# Nanobody designs against an Azospirillum DUF2384 protein

Target, a DUF2384 domain-containing protein from Azospirillum palustre: MDDMVTTDRLAAMSSAEAQSLVDRLVAGRPVLAQALSVMPIQSPHMRYQWLVTSDTVIPGDITPLEAADRHDPTLDEVIVDLARGHGAD

Starting nanobody (VHH): QVQLQESGGGLVQSGGSLRLSCAASRNISRFITIGWYRQAPGNQRELVASIISRRLTQYVDSVKGRFTISRDIAENTVYLQMNSLNPEDTAVYYCKGLKYKGFGKYDYWGKGTQVTVSS

Predicted structure:
């Protein structure tokens, strides 16, 4: 409940508040911690948005958060590579 | 910047085989996805096969068991082996790569290669 917020609410959050939100979503989901550790983008607002936005790259057109909860090693690989890809060039 | 060039299309009899190649001007391991789409006259482009991340492959149901996507990173090339071709496979086949730049997603398309399957 408190872990999911609207776009308007997110925009109103301080960096500390957004970071706390991201930390709660990552808790208990090691693959997301791994993904964020290799993600070049550091903004907690942008990290939250990534976690909860569906992506056609992910099989099933699901969010990284949903993919992590599938506990599927192949999806885990996709999540980490997706997070890493921002610095490829 | 990145350019993709398809080759290997042509005319083939039903039941025959073709191998398409997609040569990239830059390191293909930088694409989060790379694969093949096709477009028959009067239709929208449809996904045929793709490689997602390092090794996850996807195929449209109509080609499963007949087509195989693969890549050779050293040669900067993605392949589509097409077996047991039938006339419904007739289309222009396009290579497509997807990269992130920041949070922007960028599609890179080849010019296409015609595949025509005669009865």
């Amino acid at each position: 409940m408190d872990d999911m917020v609207t776009t308007d609410r997110l925009a109103a959050m301080s960096s500390a508040e957004a970071q706390s939100l991201v930390d709660r979503l990552v808790a208990g989901r090691p693959v997301l911690a791994q993904a964020l550790s290799v993600m070049p983008i550091q903004s907690p607002h942008m990290r939250y948005q990534w976690l909860v936005t569906s992506d056609t790259v992910i099989p099933g057109d699901i969010t990284p958060l949903e993919a992590a909860d599938r506990h599927d090693p192949t999806l885990d690989e996709v999540i980490v590579d997706l997070a890493r890809g921002h610095g490829a060039d | 910047q990145v350019q993709l060039q398809e080759s290997g299309g042509g005319l083939v009899q039903s039941g025959g085989s073709l191998r398409l190649s997609c040569a990239a001007s830059r390191n293909i391991s930088r694409f989060i996805t790379i694969g093949w789409y096709r477009q028959a006259p009067g239709n929208q482009r449809e996904l045929v096969a793709s490689i997602i991340s390092r090794r996850l492959t996807q195929y449209v149901d109509s080609v499963k068991g007949r087509f195989t996507i693969s890549r050779d990173i050293a040669e900067n090339t993605v392949y589509l082996q097409m077996n047991s071709l039938n006339p419904e496979d007739t289309a222009v086949y396009y290579c497509k790569g997807l990269k992130y730049k920041g949070f922007g997603k960028y599609d890179y398309w080849g010019k296409g290669t015609q595949v025509t399957v005669s009865s």

The target site comprised helical residues (M46, Q49, W50 and much of T74–R84) and loop residues (M39–I41, T53, D55–V57, P59 and G85–D89). Numbering runs sequentially along each chain, without an antibody scheme. All structures and binding outcomes were computed rather than measured.

Each design was compared with the parent sequence, the best one up to that point. The starting nanobody could not be placed reliably on the target.

## Design 1

S53->L + Y100->L + F103->I was computed to be unfavorable. These aliphatic replacements in CDR2 and CDR3 left the placement uncertain, so no contacts explained the decline.

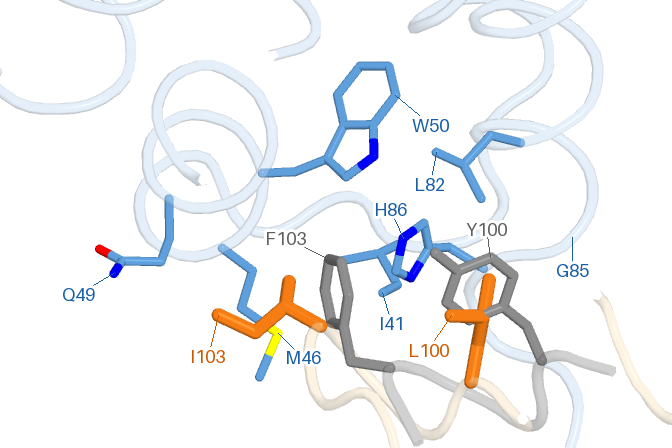
Y100->L and F103->I near target I41, W50 and H86, with old side chains gray, new ones orange and target residues blue. Dashes in these pictures mark polar contacts in a single prediction; the text counts only contacts that most of the models share.

## Design 2

S53->K + Y100->N was predicted to diminish binding. Polar replacements at two of the same positions also gave no dependable complex to interpret.

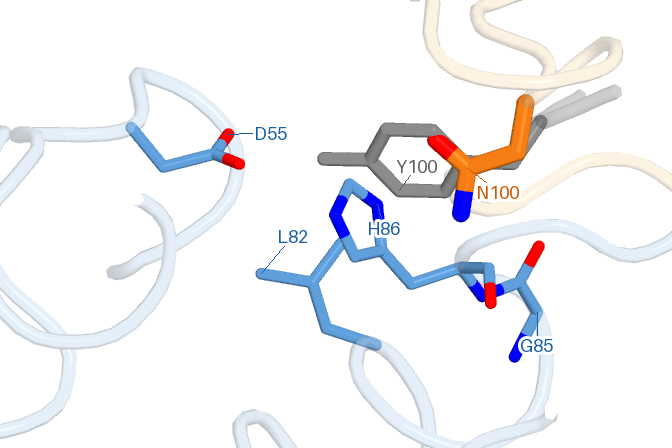
Y100->N with target D55, L82, G85 and H86.

## Design 3

L56->W + F103->V + K105->Y proved unfavorable in the computation. Aromatic bulk was redistributed across CDR2 and CDR3 and a charge removed, but the binding mode stayed unresolved.

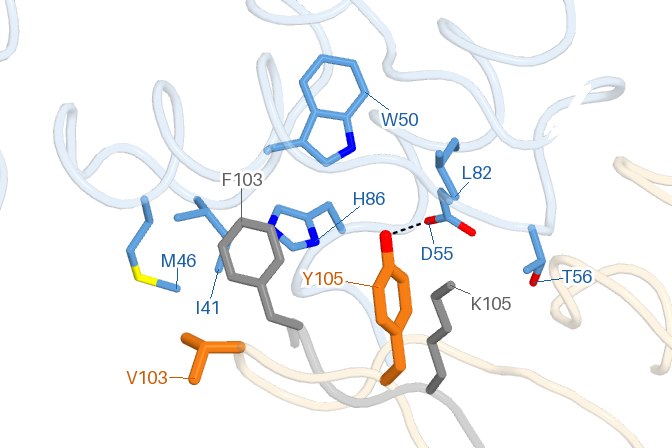
F103->V and K105->Y with target M46, W50 and D55.

## Design 4

R30->N + T33->M, both in CDR1, was predicted to boost binding and became the parent sequence. The nanobody now settled on the target, although neither new residue held a consistent contact. The benefit may have been indirect, perhaps through loop shape.

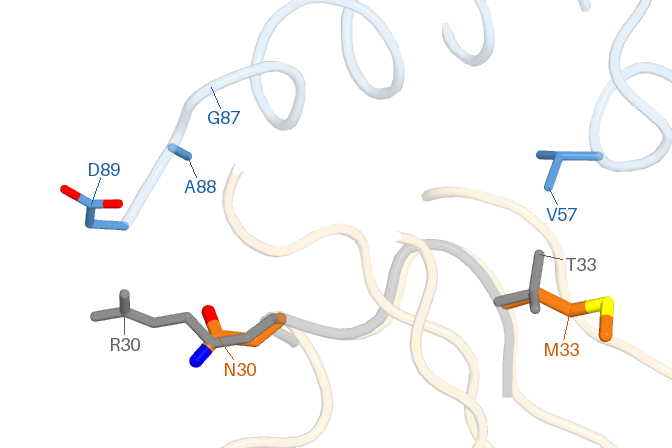
R30->N and T33->M with target V57 and G87–D89.

## Design 5

Y100->S + G102->L in CDR3 was computed to be favorable, and both edits were kept. Y100 had hydrogen-bonded to target D55 and rested against L82 and H86; S100 instead formed a backbone-to-backbone hydrogen bond with H86. Position 102 traded glycine's backbone bonds to target G87 and A88 for leucine packing against M39, I41 and W50. Binder I32 shifted from target L82 to H86. Covering the hydrophobic patch plausibly helped, though neither edit was tested alone.

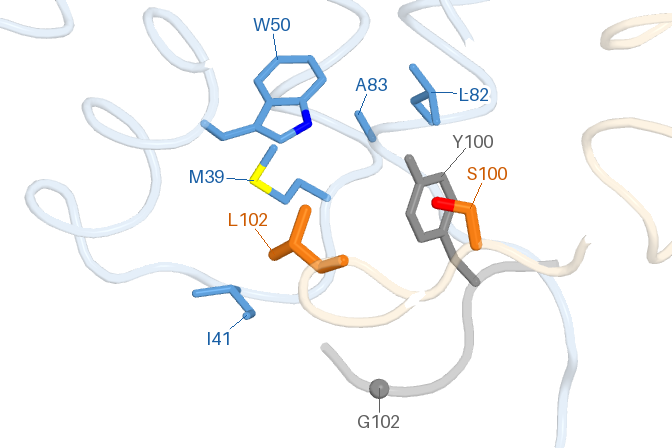
G102->L and Y100->S with target M39, I41, W50 and L82, the old binder superimposed on the new pose.

## Design 6

N30->H + S53->G + S100->P was predicted to diminish binding sharply, leaving no reliable placement. In the parent sequence, N30 grazed target H86, while S53 lay against V78 and hydrogen-bonded to D81. Glycine lacks that hydroxyl, and proline lacks an amide hydrogen, which might have disturbed position 100's backbone pairing with target H86.

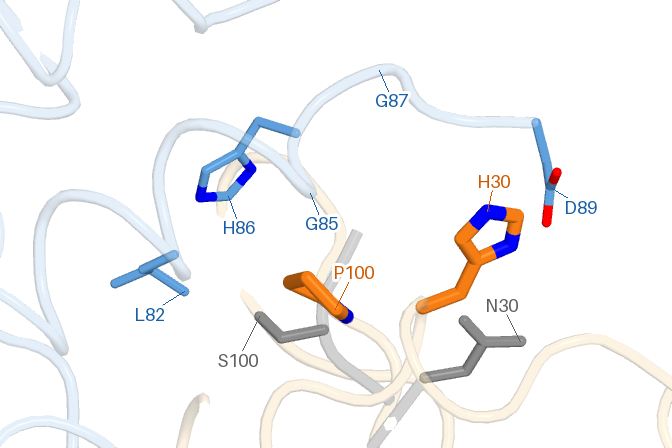
S100->P and N30->H with target L82, G85–G87 and D89.

## Design 7

F31->Y + I52->F was computed to be strongly unfavorable. F31 had made no lasting contact, whereas I52 in CDR2 sat against target P59 and V78. A phenyl ring may have crowded that spot, but the complex became too uncertain to tell.

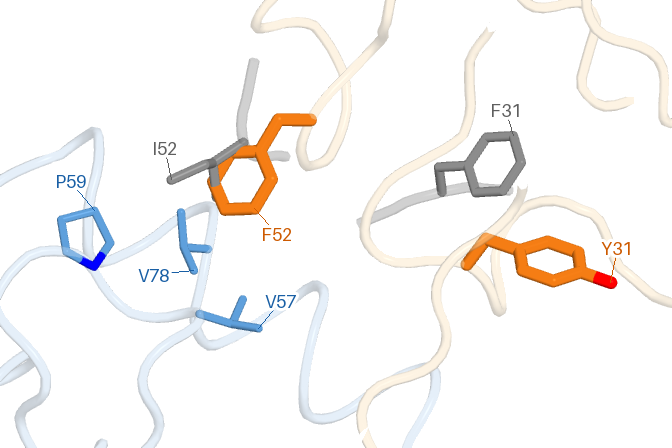
I52->F and F31->Y with target V57, P59 and V78.

## Design 8

Predicted binding fell steeply with S53->D + R55->N, and the placement became unreliable. The edits removed binder R55's salt bridge with target E77 and put a carboxylate where serine had bonded to target D81. Both probably suited this acidic helix poorly.

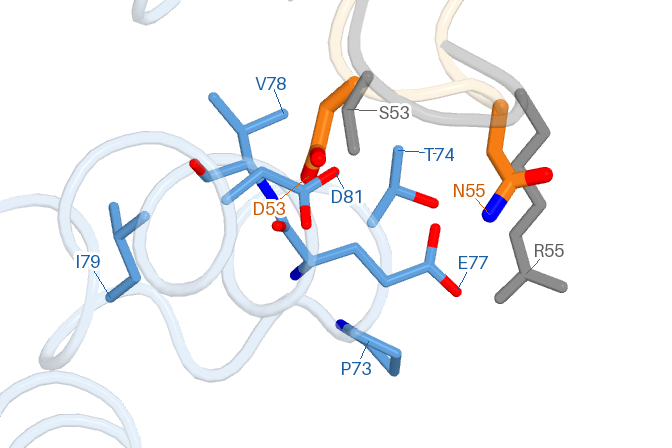
S53->D and R55->N with target E77, V78 and D81, the variant overlaid on the earlier pose.

## Design 9

S53->N + L56->F + S100->E was also very unfavorable by computation, with no clear binding mode. Larger side chains replaced S53 beside target V78 and D81, L56 against P59 and T74, and S100 at H86. Crowding was possible, but could not be assigned to one edit.

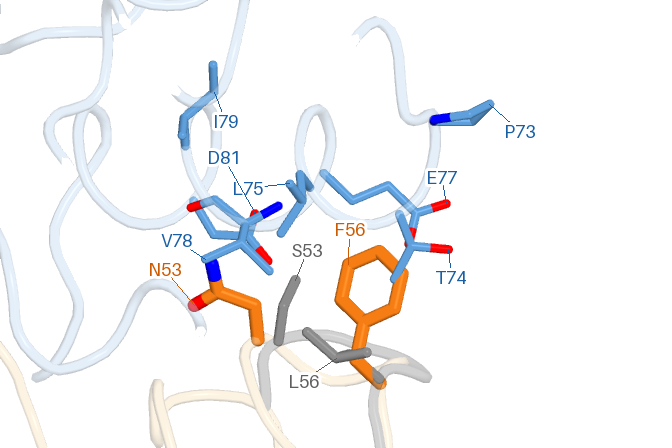
S53->N and L56->F with target T74, V78 and D81, the variant overlaid on the earlier pose.

## Design 10

I52->P + R55->F was predicted to diminish binding greatly, and the docking became uncertain. Phenylalanine could not replace arginine's salt bridge with target E77. Proline may also have distorted CDR2 where isoleucine had met target P59 and V78.

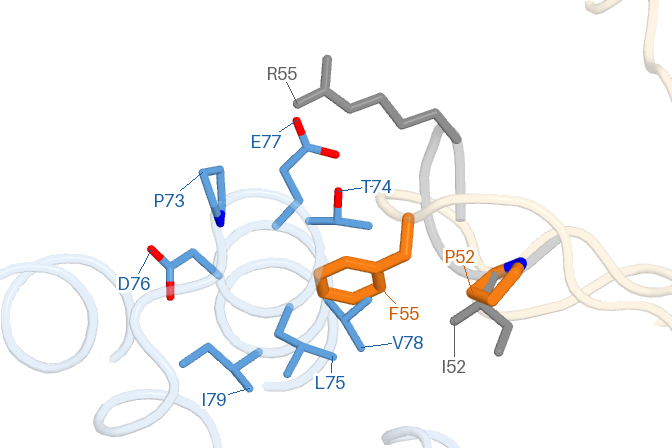
R55->F and I52->P with target T74, E77 and V78, the variant overlaid on the earlier pose.

## Design 11

N30->S + S53->G + S100->K was computed to be highly unfavorable and gave no trustworthy complex. It altered the same positions as design 6, again deleting the hydroxyl that bonded to target D81. Lysine retains its amide hydrogen, so proline's backbone chemistry could not explain both declines.

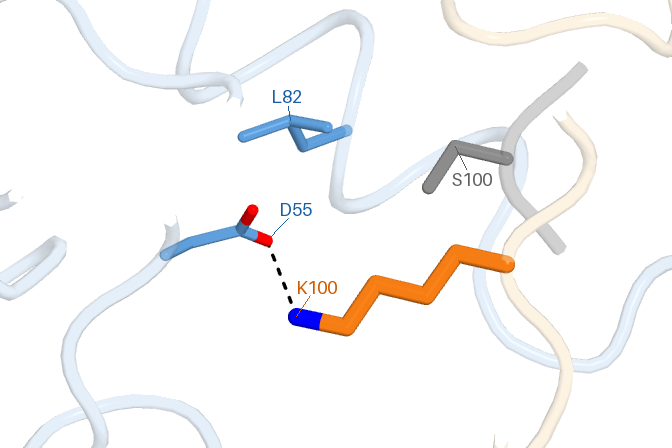
S100->K with target D55 and L82.

## Design 12

F31->M + L56->M + L102->Y was computed to be roughly neutral and was not kept. M31 brushed target H86, and M56 added L75 and V78 to leucine's contacts with P59 and T74. Y102 retained target M39 and I41, lost W50, reached P40 and G85, and hydrogen-bonded to the R84 backbone. Binder I32 regained target L82. The broader contact brought no clear predicted gain.

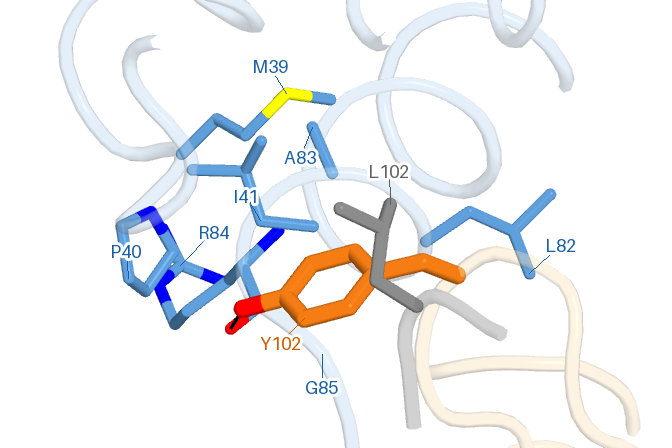
L102->Y with target M39–I41, R84 and G85.

## Design 13

S53->G + K101->R was predicted to diminish binding, although the complex stayed well defined. G53 only skimmed target D81, losing serine's hydrogen bond and V78 packing. K101 had lightly touched target H86, G87 and D89, while R101 found no stable partner.

Binder F103 lost target I41. New contacts from binder I32 to target L82, L102 to M46, and the R54 backbone to D81 apparently did not compensate. Because the pose survived, glycine at 53 alone seemed insufficient to explain designs 6 and 11.

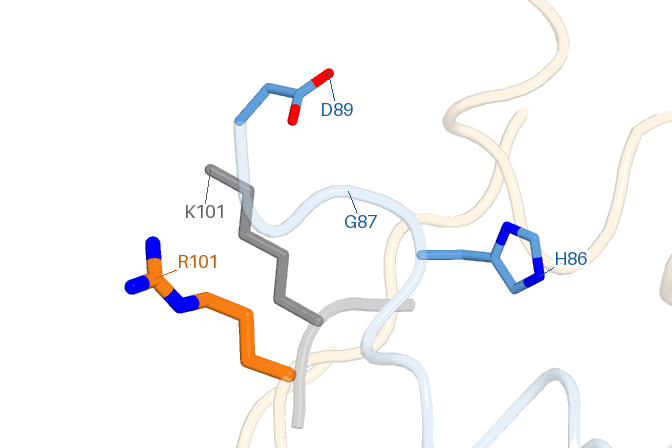
K101->R with target H86, G87 and D89.

## Design 14

S29->T + S53->N came out as strongly unfavorable in the computation, without a reliable placement. S29 in CDR1 had only grazed target H86. The likelier cause was therefore asparagine fitting poorly in serine's place against target V78 and D81, though this was not isolated.

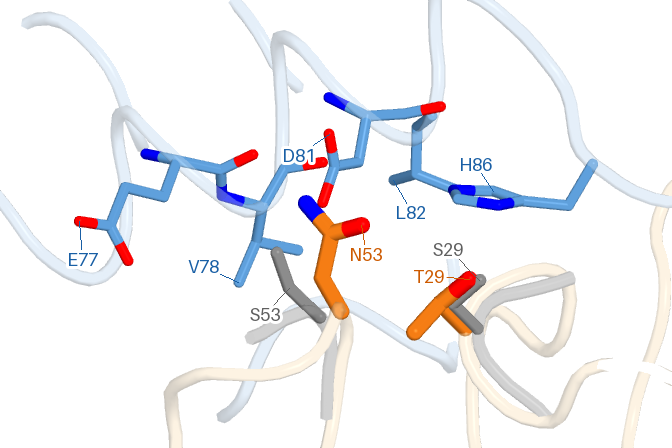
S53->N and S29->T with target V78, D81 and H86, the variant overlaid on the earlier pose.

## Design 15

K101->R + G104->S + Y106->W in CDR3 was predicted to boost binding greatly and became the parent sequence. R101 replaced lysine's glancing contacts with packing against target P40, H86 and G87. W106 lay on target G87 and A88, where tyrosine had made no persistent contact; position 104 remained unengaged.

Binder N30 now packed against and hydrogen-bonded to target H86, I32 moved from H86 to L82, and F103 lost I41. Broad guanidinium and indole groups plausibly suited the exposed loop backbone. R101 had not engaged in design 13, so its contribution seemed to depend on the accompanying residues.

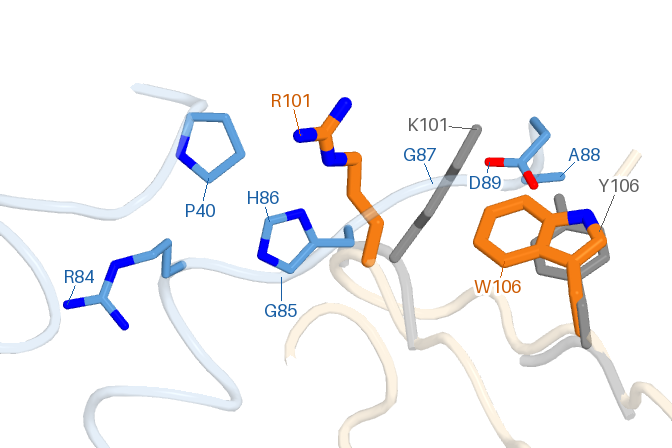
K101->R and Y106->W with target P40 and H86–A88.

## Design 16

S53->H + F103->S was predicted to diminish binding severely, leaving the placement unresolved. S53 had nestled against target V78 and D81, hydrogen-bonding to D81 and the E77 backbone. F103 had covered target M46, Q49 and W50. Either crowding by histidine or losing the phenyl ring could have been responsible.

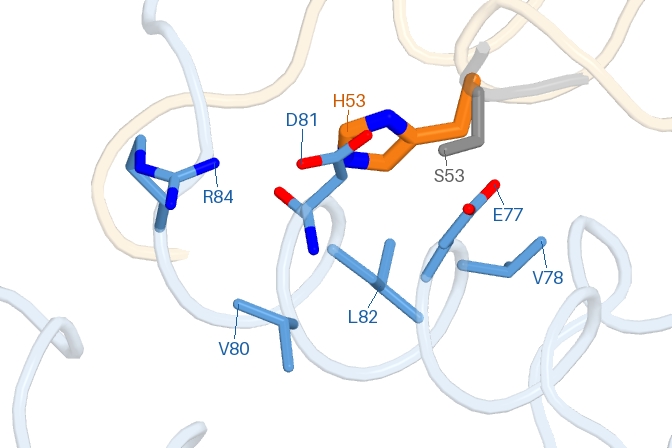
S53->H with target E77, V78 and D81, the variant overlaid on the earlier pose.

## What the predictions favored

Design 15 was the best overall, with a confidently modelled interface and far better predicted binding than the start. It carried R30->N + T33->M + Y100->S + K101->R + G102->L + G104->S + Y106->W.

Final sequence: QVQLQESGGGLVQSGGSLRLSCAASRNISNFIMIGWYRQAPGNQRELVASIISRRLTQYVDSVKGRFTISRDIAENTVYLQMNSLNPEDTAVYYCKGLKSRLFSKWDYWGKGTQVTVSS

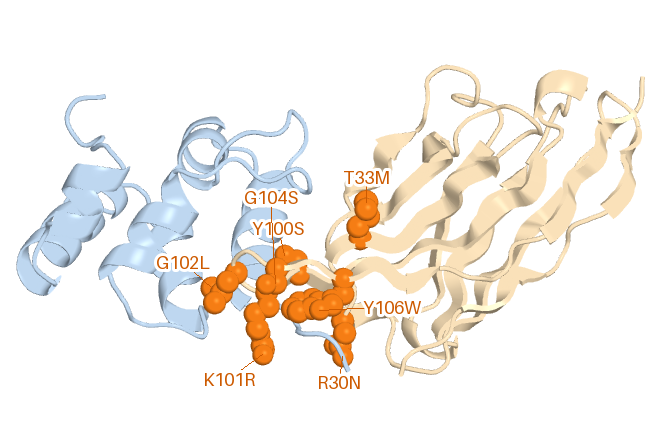
The final complex, with the target pale blue, the binder pale orange and side chains differing from the start as orange spheres.

Along the target's T74–L82 helix and nearby V57 and P59, the predictions favored aliphatic side chains at binder 32, 52 and 56, a small hydroxyl at 53 facing D81, and arginine at 55 pairing with E77. The target's hydrophobic patch took binder L102 against M39 and I41, and F103 against M46, Q49 and W50.

The target's H86–A88 loop favored hydrogen bonds from binder N30 and the S100 backbone, with broad packing from R101 and W106. Positive charges complemented the remaining acids: binder R26 and K99 paired with target D89, which also bonded to the V2 backbone, and binder K105 paired with target D55.

The predictions argued against replacing binder I52, S53, R55, S100 or F103, and especially against bulk or negative charge at 53. Every such replacement came with other edits, so these cautions remained inferences.